# Side-chain changes at an antibody interface with a putative bacterial endonuclease

The binder, an antibody Fv, covers a mixed surface on a putative bacterial endonuclease: a charged, polar loop, neighboring strands bearing aromatic and aliphatic side chains, and part of a helix.

Target sequence: MFIVYILHSEKLNKYYCGQTQNMEHRLLQHNSGQGNYTSKGMPWVKIIDFKCLDRAEAMSLERKIKKRGIERYLSDK

Starting design: VH: EVQLVESGAEVKKPGSSVKVSCKASGGSFRVDIFSWVRQAPGQGLEWMGRILPLSNLTRYAQKFQGRVTITADESTSTAYMELSSLRSEDTAVYYCARREASDSDDGGDYWGQGTTVTVSS VL: QSALTQPASVSGSLGQSVTISCTGTSSNIGAGNDVSWYQQHPGKAPNLMIYDSTRASGVSNRFSGSKSGNTASLTISGLQAEDEADYYCSSFDSNLYIVFGGGTKLTVL

This is the structural model for those sequences.
């Protein structure tokens, strides 16, 4: 099971998109300063996740979200 | 262009409630943070709380916990602040403020014109 | 009572520079949290000038912000008459609440 997720930082008002096979462990990593990009915006909160069948689907979805822009993706209807 | 228009001035009696609206135009309403800040006459700025409309995540300043409710309506792009059990100390100008989401440090910050609420007996 | 301490007033002459201080604690500014500076003219809403060390869009390069330890500073160079206003700093505290300084009235002589 692969998960594509979007996090939010209240301090920065910034969104982050990534993927993982273990959401709880990955969120803990971000909030312990282990993420290269996310360490400055702690604490991060998961806004949404998407369950994917395999890594290829997860990579494709993550790429789509980032290409659109995370904020625009979240605003789309 | 981003604009925030607040509802008109209100005169209230002690013990009543007031609900101030903040109509947002432009930008992406649901992904931005909306805060409420008040200013009593001759005094400084006081943060009351905020909402992220996307998730309805709210955070209220300790002083107002239990008296303030902040909501957002995506269909009308309007944020609301309701303050209950009013007393004369609640007489102030109430501002809504919008912080735009950004991938960088250049996100915008916008303020409404302020809503005067007068609480008198 | 403000979690962030500012001087009540500061003055300077046209063309001079002034610095407004904003002192917090290890739980807000000292934790490395961003500091914002707002300008407020009488009867108007506050206007964001500085977000951490970055000037907001349209703000003159005469305004600059810095911080070190528990203290942030707003420096205004080349003072102009329109700079006369109230100035507020703000930051996040350890509970993710926004805290404001008490405000500083800048008088331009």
């Amino acid at each position: 099971m692969f998960i594509v997720y979007i996090l939010h930082s209240e301090k920065l008002n910034k969104y982050y998109c990534g993927q993982t096979q273990n959401m709880e462990h990955r969120l803990l990593q971000h909030n312990s300063g282990q993420g290269n990009y996310t360490s400055k915006g702690m604490p991060w909160v998961k806004i949404i996740d998407f369950k994917c069948l395999d890594r290829a689907e997860a990579m494709s979805l993550e790429r789509k979200i980032k290409k659109r822009g995370i904020e625009r993706y979240l605003s789309d209807k | 262009e981003v604009q925030l228009v607040e509802s008109g001035a209100e005169v209230k009696k002690p013990g009543s409630s007031v609900k101030v609206s903040c109509k947002a135009s432009g930008g992406s309403f649901r992904v931005d943070i909306f805060s409420w800040v008040r200013q009593a006459p001759g005094q400084g700025l006081e943060w009351m709380g905020r909402i992220l409309p996307l998730s309805n995540l709210t955070r209220y300043a300790q002083k107002f916990q239990g008296r303030v409710t902040i909501t957002a309506d995506e269909s009308t792009s309007t944020a609301y602040m309701e303050l209950s059990s009013l007393r004369s100390e609640d007489t102030a100008v109430y501002y809504c403020a919008r912080r735009e989401a950004s991938d960088s440090d250049d996100g915008g910050d916008y303020w409404g014109q302020g809503t005067t609420v007068t609480v008198s007996s | 009572q403000s979690a962030l301490t500012q001087p009540a007033s500061v003055s300077g002459s046209l063309g001079q520079s002034v610095t407004i201080s904003c002192t917090g604690t290890s739980s807000n500014i000292g934790a490395g949290n961003d500091v914002s500076w707002y300008q407020q003219h009488p009867g108007k809403a506050p206007n964001l000038m500085i977000y951490d060390s970055t000037r907001a869009s349209g703000v003159s390069n005469r305004f600059s912000g810095s911080k070190s330890g528990n203290t942030a500073s707003l420096t205004i160079s080349g003072l102009q008459a329109e700079d006369e206003a109230d100035y507020y700093c703000s930051s996040f505290d350890s509970n993710l609440y926004i805290v404001f300084g008490g405000g500083t009235k800048l008088t331009v002589l």

All structures and binding outcomes are computed estimates, and none has been tested experimentally. Binder residues are labeled HC (heavy chain) or LC (light chain) and numbered sequentially along each chain. Each trial is compared with the baseline, the best design up to that point.

## Heavy-chain CDR1 across the strand and loop

Trial 1 makes the change HC V31S. The valine rests against target Tyr15 and Leu74, and its backbone hydrogen-bonds to Tyr15. Relative to the baseline, the change is predicted to disfavor complex formation. Serine holds no stable contact, the binder shifts, and HC Arg30 loses target Leu74 and Ser75. The valine's nonpolar bulk probably helps seat this loop.

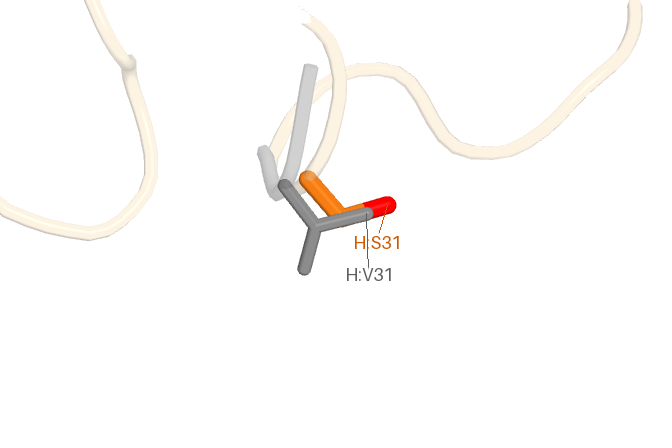
HC V31S, with the old binder overlaid on the new pose, shows the old side chain in gray and the new in orange; target residues, blue in close-ups, are too distant to appear. Throughout, dashed lines are the polar contacts of just the one model drawn; a bond that most other predictions lack is treated as absent in the text.

Trial 2 tests HC I33Q, replacing an isoleucine that lies against target His8 and Asn13. The calculation suggests better binding, and the change enters the baseline. Glutamine still meets Asn13 and adds a hydrogen bond to the backbone of target Glu10, so an amide probably suits this polar loop better than a hydrocarbon. Elsewhere, HC Arg50 and LC Leu96 settle against Glu10 and HC Arg99 bonds to the backbone of target Lys11, although HC Asp105 loses its salt bridge to target Lys14.

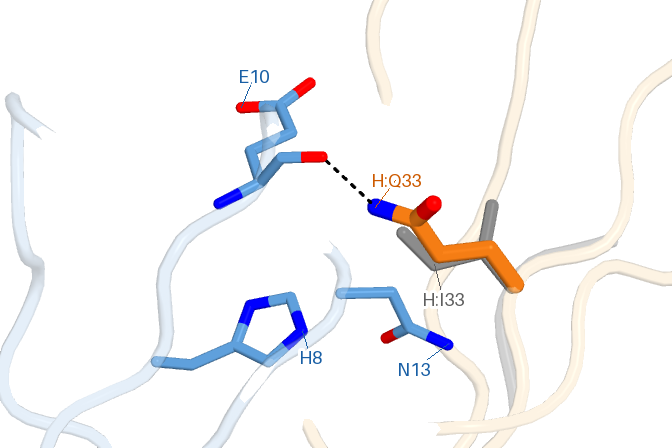
HC I33Q with target His8, Glu10 and Asn13.

## The light chain at target Lys11

Trial 3, LC F92G, removes a ring that lies against target Lys11. Against the baseline, it is predicted to leave the antibody a far poorer binder. Glycine makes no lasting contact, and Lys11 also loses its hydrogen bonds with LC Asn33 and HC Arg99. The ring likely supports the lysine's long hydrocarbon stem, positioning the residue for those partners.

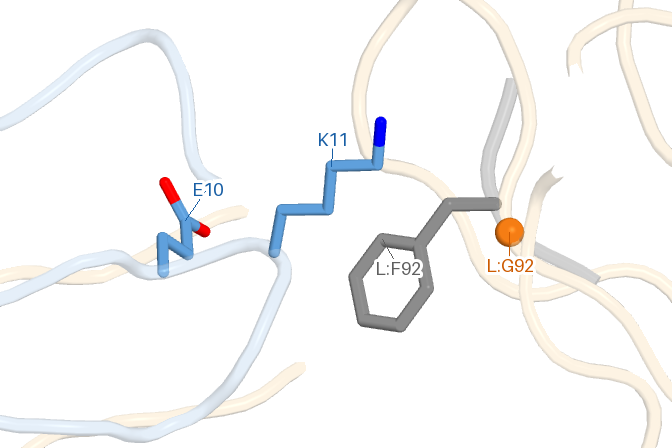
LC F92G with target Glu10 and Lys11.

## The leucines of heavy-chain CDR2

Trial 4 introduces HC L57R, where leucine only grazes target Glu10. The change is computed to be roughly neutral for binding and is not retained. Arginine merely brushes target Val45, suggesting that this position is too peripheral for either side chain to matter much.

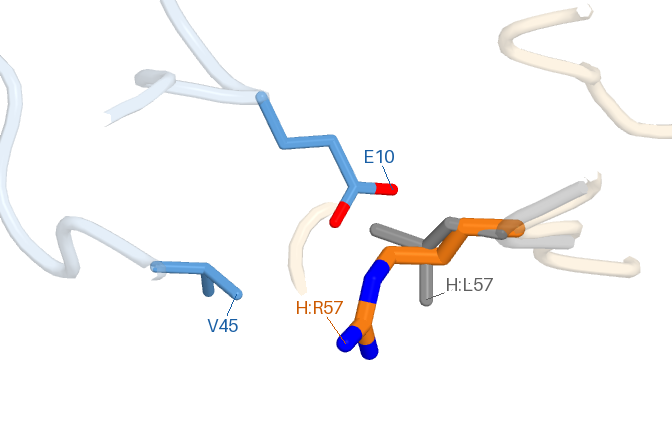
HC L57R with target Glu10 and Val45.

Trial 5, HC L54I, alters a leucine nestled against target Ile47 and Leu74. One would expect this variant to bind more tightly, and it becomes the baseline. Isoleucine touches the same residues, while HC Arg99 loses its bond to target Lys11. The contacts do not explain the gain, though branching nearer the backbone may fit this hydrophobic patch better.

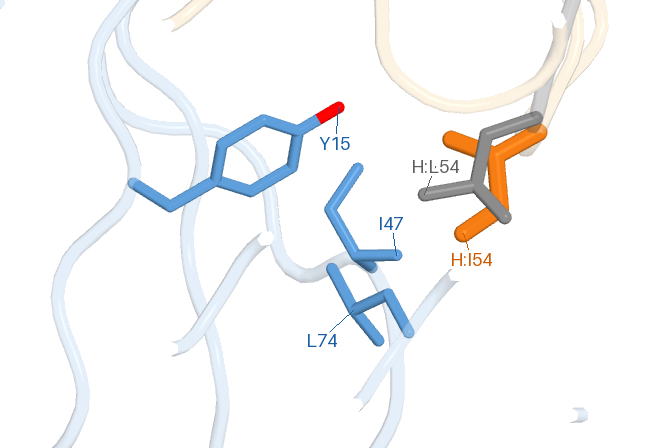
HC L54I with target Tyr15, Ile47 and Leu74.

## Heavy-chain CDR3 beside target Tyr15

Trial 6 applies HC A101S to an alanine in contact with target Tyr15. In the model, complex formation seems essentially unaffected, so alanine stays. Serine keeps that contact and hydrogen-bonds to target Glu71 and the backbone of target Asn13. These bonds may only repay the cost of stripping water from the polar groups.

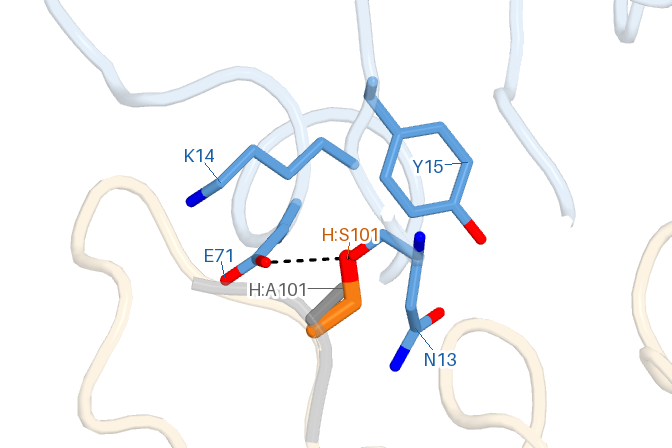
HC A101S with target Asn13, Lys14, Tyr15 and Glu71.

## Around target Glu10

Trial 7, HC R59Y, replaces an arginine that both lies along target Glu10 and forms a salt bridge with it. Modeling suggests poorer binding, and the baseline stands. Tyrosine preserves the packing but cannot pair charges, and HC Arg50 loses its own packing against Glu10. A new hydrogen bond from HC Gln33 to that glutamate apparently fails to compensate.

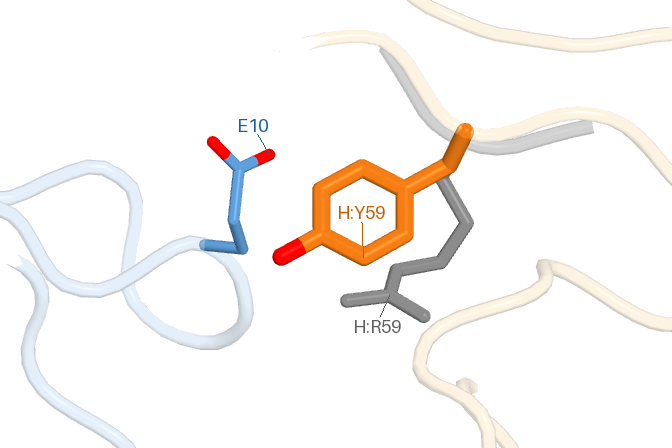
HC R59Y with target Glu10.

Trial 8, HC Q33N, shortens the glutamine that touches target His8 and Asn13 and bonds to the Glu10 backbone. The predicted result is a poorer binder than the baseline. Asparagine retains only a glancing contact with Asn13. Its amide is chemically the same, so reach is the likely difference.

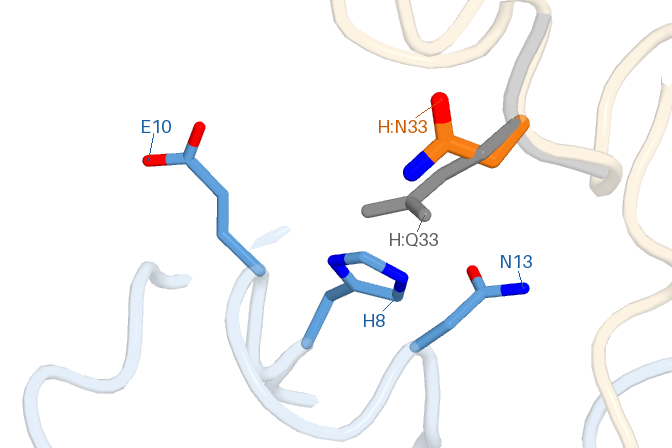
HC Q33N with target His8, Glu10 and Asn13.

## Along the target helix

Trial 9 makes HC S28N at a serine hydrogen-bonded to target Ser75. The change is predicted to be about neutral for binding and is set aside. Asparagine leans on Ser75 without the bond, and HC Val31 gains contact with target Glu71, plausibly an even trade.

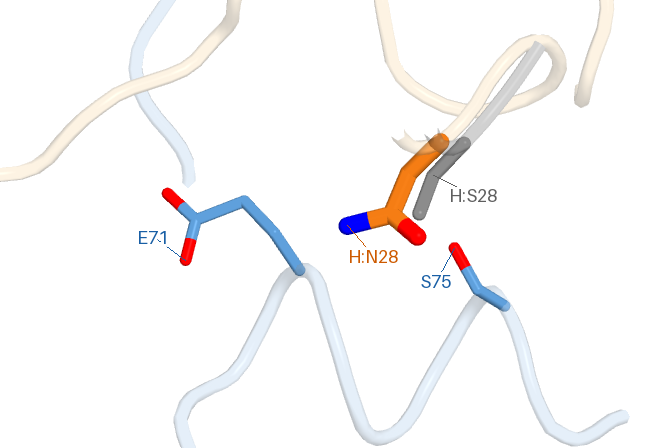
HC S28N with target Glu71 and Ser75.

Trial 10, HC V31F, enlarges the valine that sits against target Tyr15 and Leu74. One would expect this variant to bind much more weakly than the baseline. Phenylalanine keeps the valine's contacts and reaches target Glu71, but HC Ile54 parts from Leu74, HC Ser28 loses its hydrogen bond, and HC Asp32 approaches the similarly charged Glu71. With the serine result, this suggests a site that needs nonpolar bulk but has limited room.

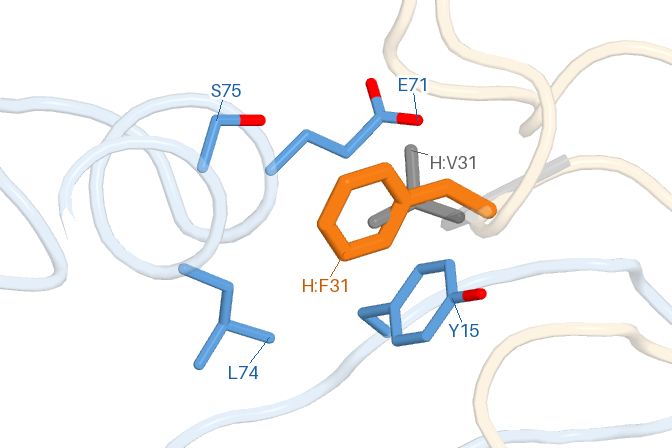
HC V31F with target Tyr15, Glu71, Leu74 and Ser75.

## Charged residues facing the target loop

Trial 11 tests HC E100D at a glutamate whose backbone hydrogen-bonds to target Asn13. Relative to the baseline, the modeled change seems to disfavor complex formation. Aspartate keeps the same bond, so the contacts leave this result unexplained.

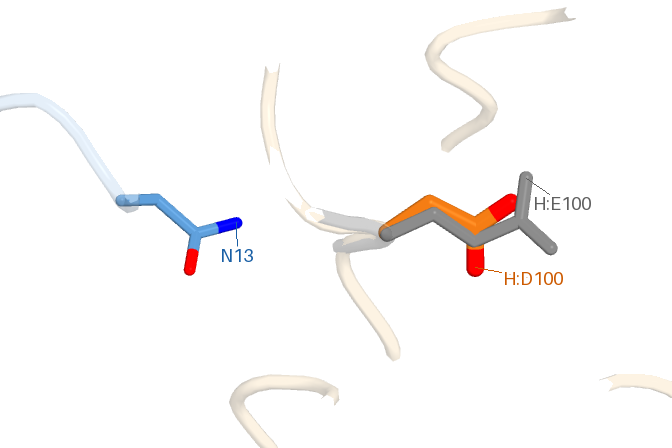
HC E100D with target Asn13.

Trial 12, HC R59K, exchanges the arginine paired with target Glu10 for another positive residue. The computation points to poorer binding. Lysine maintains the salt bridge, but neither it nor HC Arg50 packs closely with the glutamate. Charge alone appears insufficient without arginine's broad, flat guanidinium group.

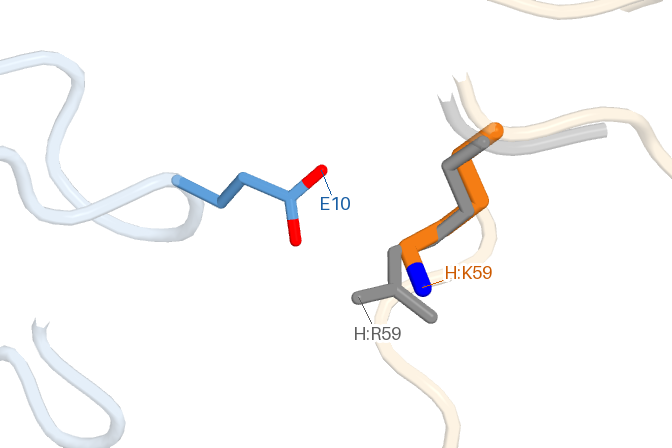
HC R59K with target Glu10.

Trial 13, HC R59N, puts a short, neutral amide in place of the same Glu10 partner. It is predicted to make the antibody a far poorer binder, so arginine stays. Asparagine hydrogen-bonds to Glu10, and LC Leu96 loses contact with target Pro43. Giving up both charge and packing may explain why the penalty exceeds that for tyrosine or lysine, each of which preserves one.

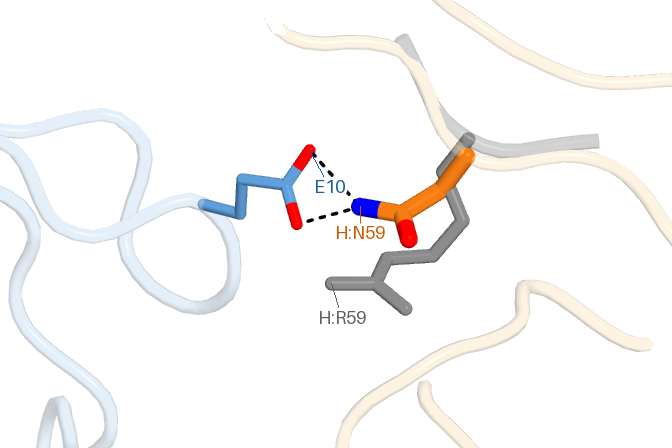
HC R59N with target Glu10.

## Serines near the target helix

Trial 14 introduces HC S102G at a serine that skims target Asn13, Lys14 and Glu71. The change is computed to be effectively neutral for binding and is not adopted. Glycine's backbone hydrogen-bonds to Glu71, a gain perhaps offset by greater loop flexibility.

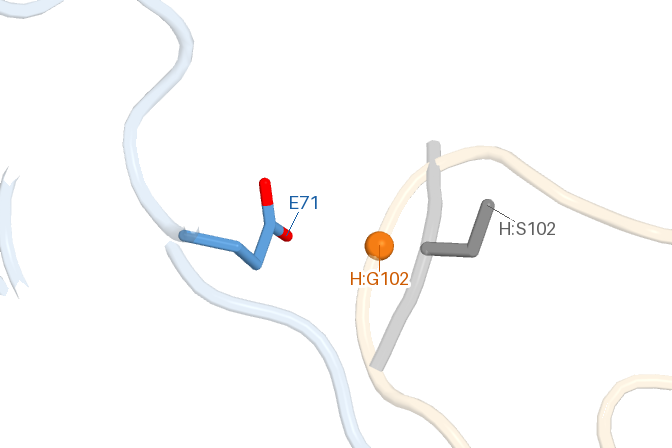
HC S102G with target Glu71.

Trial 15, HC S28P, removes the hydroxyl bonded to target Ser75. One would expect the variant to bind about as tightly as the baseline, which is kept. Proline makes only faint contact with Ser75. As with asparagine, the hydrogen bond appears dispensable.

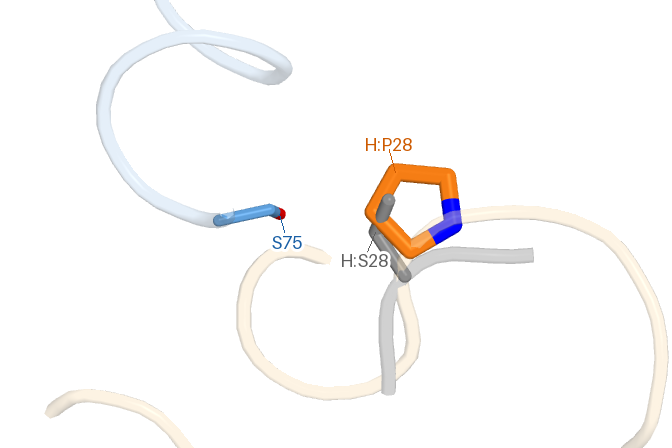
HC S28P with target Ser75.

## The interface as a whole

The best design carries HC I33Q and HC L54I. It is predicted to bind far better than the starting design, and its interface is modeled with confidence.

Final design: VH: EVQLVESGAEVKKPGSSVKVSCKASGGSFRVDQFSWVRQAPGQGLEWMGRILPISNLTRYAQKFQGRVTITADESTSTAYMELSSLRSEDTAVYYCARREASDSDDGGDYWGQGTTVTVSS VL: QSALTQPASVSGSLGQSVTISCTGTSSNIGAGNDVSWYQQHPGKAPNLMIYDSTRASGVSNRFSGSKSGNTASLTISGLQAEDEADYYCSSFDSNLYIVFGGGTKLTVL

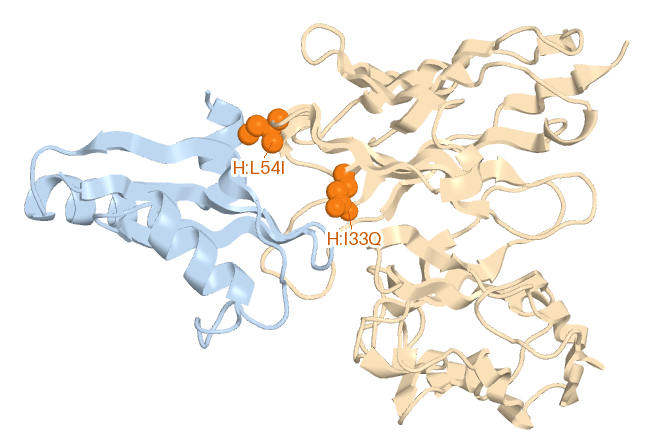
The whole final complex shows the target in pale blue, the binder in pale orange, and the HC I33Q and L54I side chains as orange spheres.

At the target's polar loop, the predictions favor long side chains: glutamine at HC 33 to reach the Glu10 backbone, and arginine at HC 59 to give Glu10 both charge and packing. Target Lys11 prefers a supporting surface such as LC Phe92. The patch formed by target Tyr15, Ile47 and Leu74 favors compact, branched hydrophobic residues, with valine at HC 31 and isoleucine at HC 54.

The predictions argue against shortening HC 33, 59 or 100, removing the ring at LC 92, or placing a small polar or bulky aromatic residue at HC 31. HC 28, 57, 101 and 102 tolerate the changes tried, but extra hydrogen bonds at the latter two bring no expected gain in binding.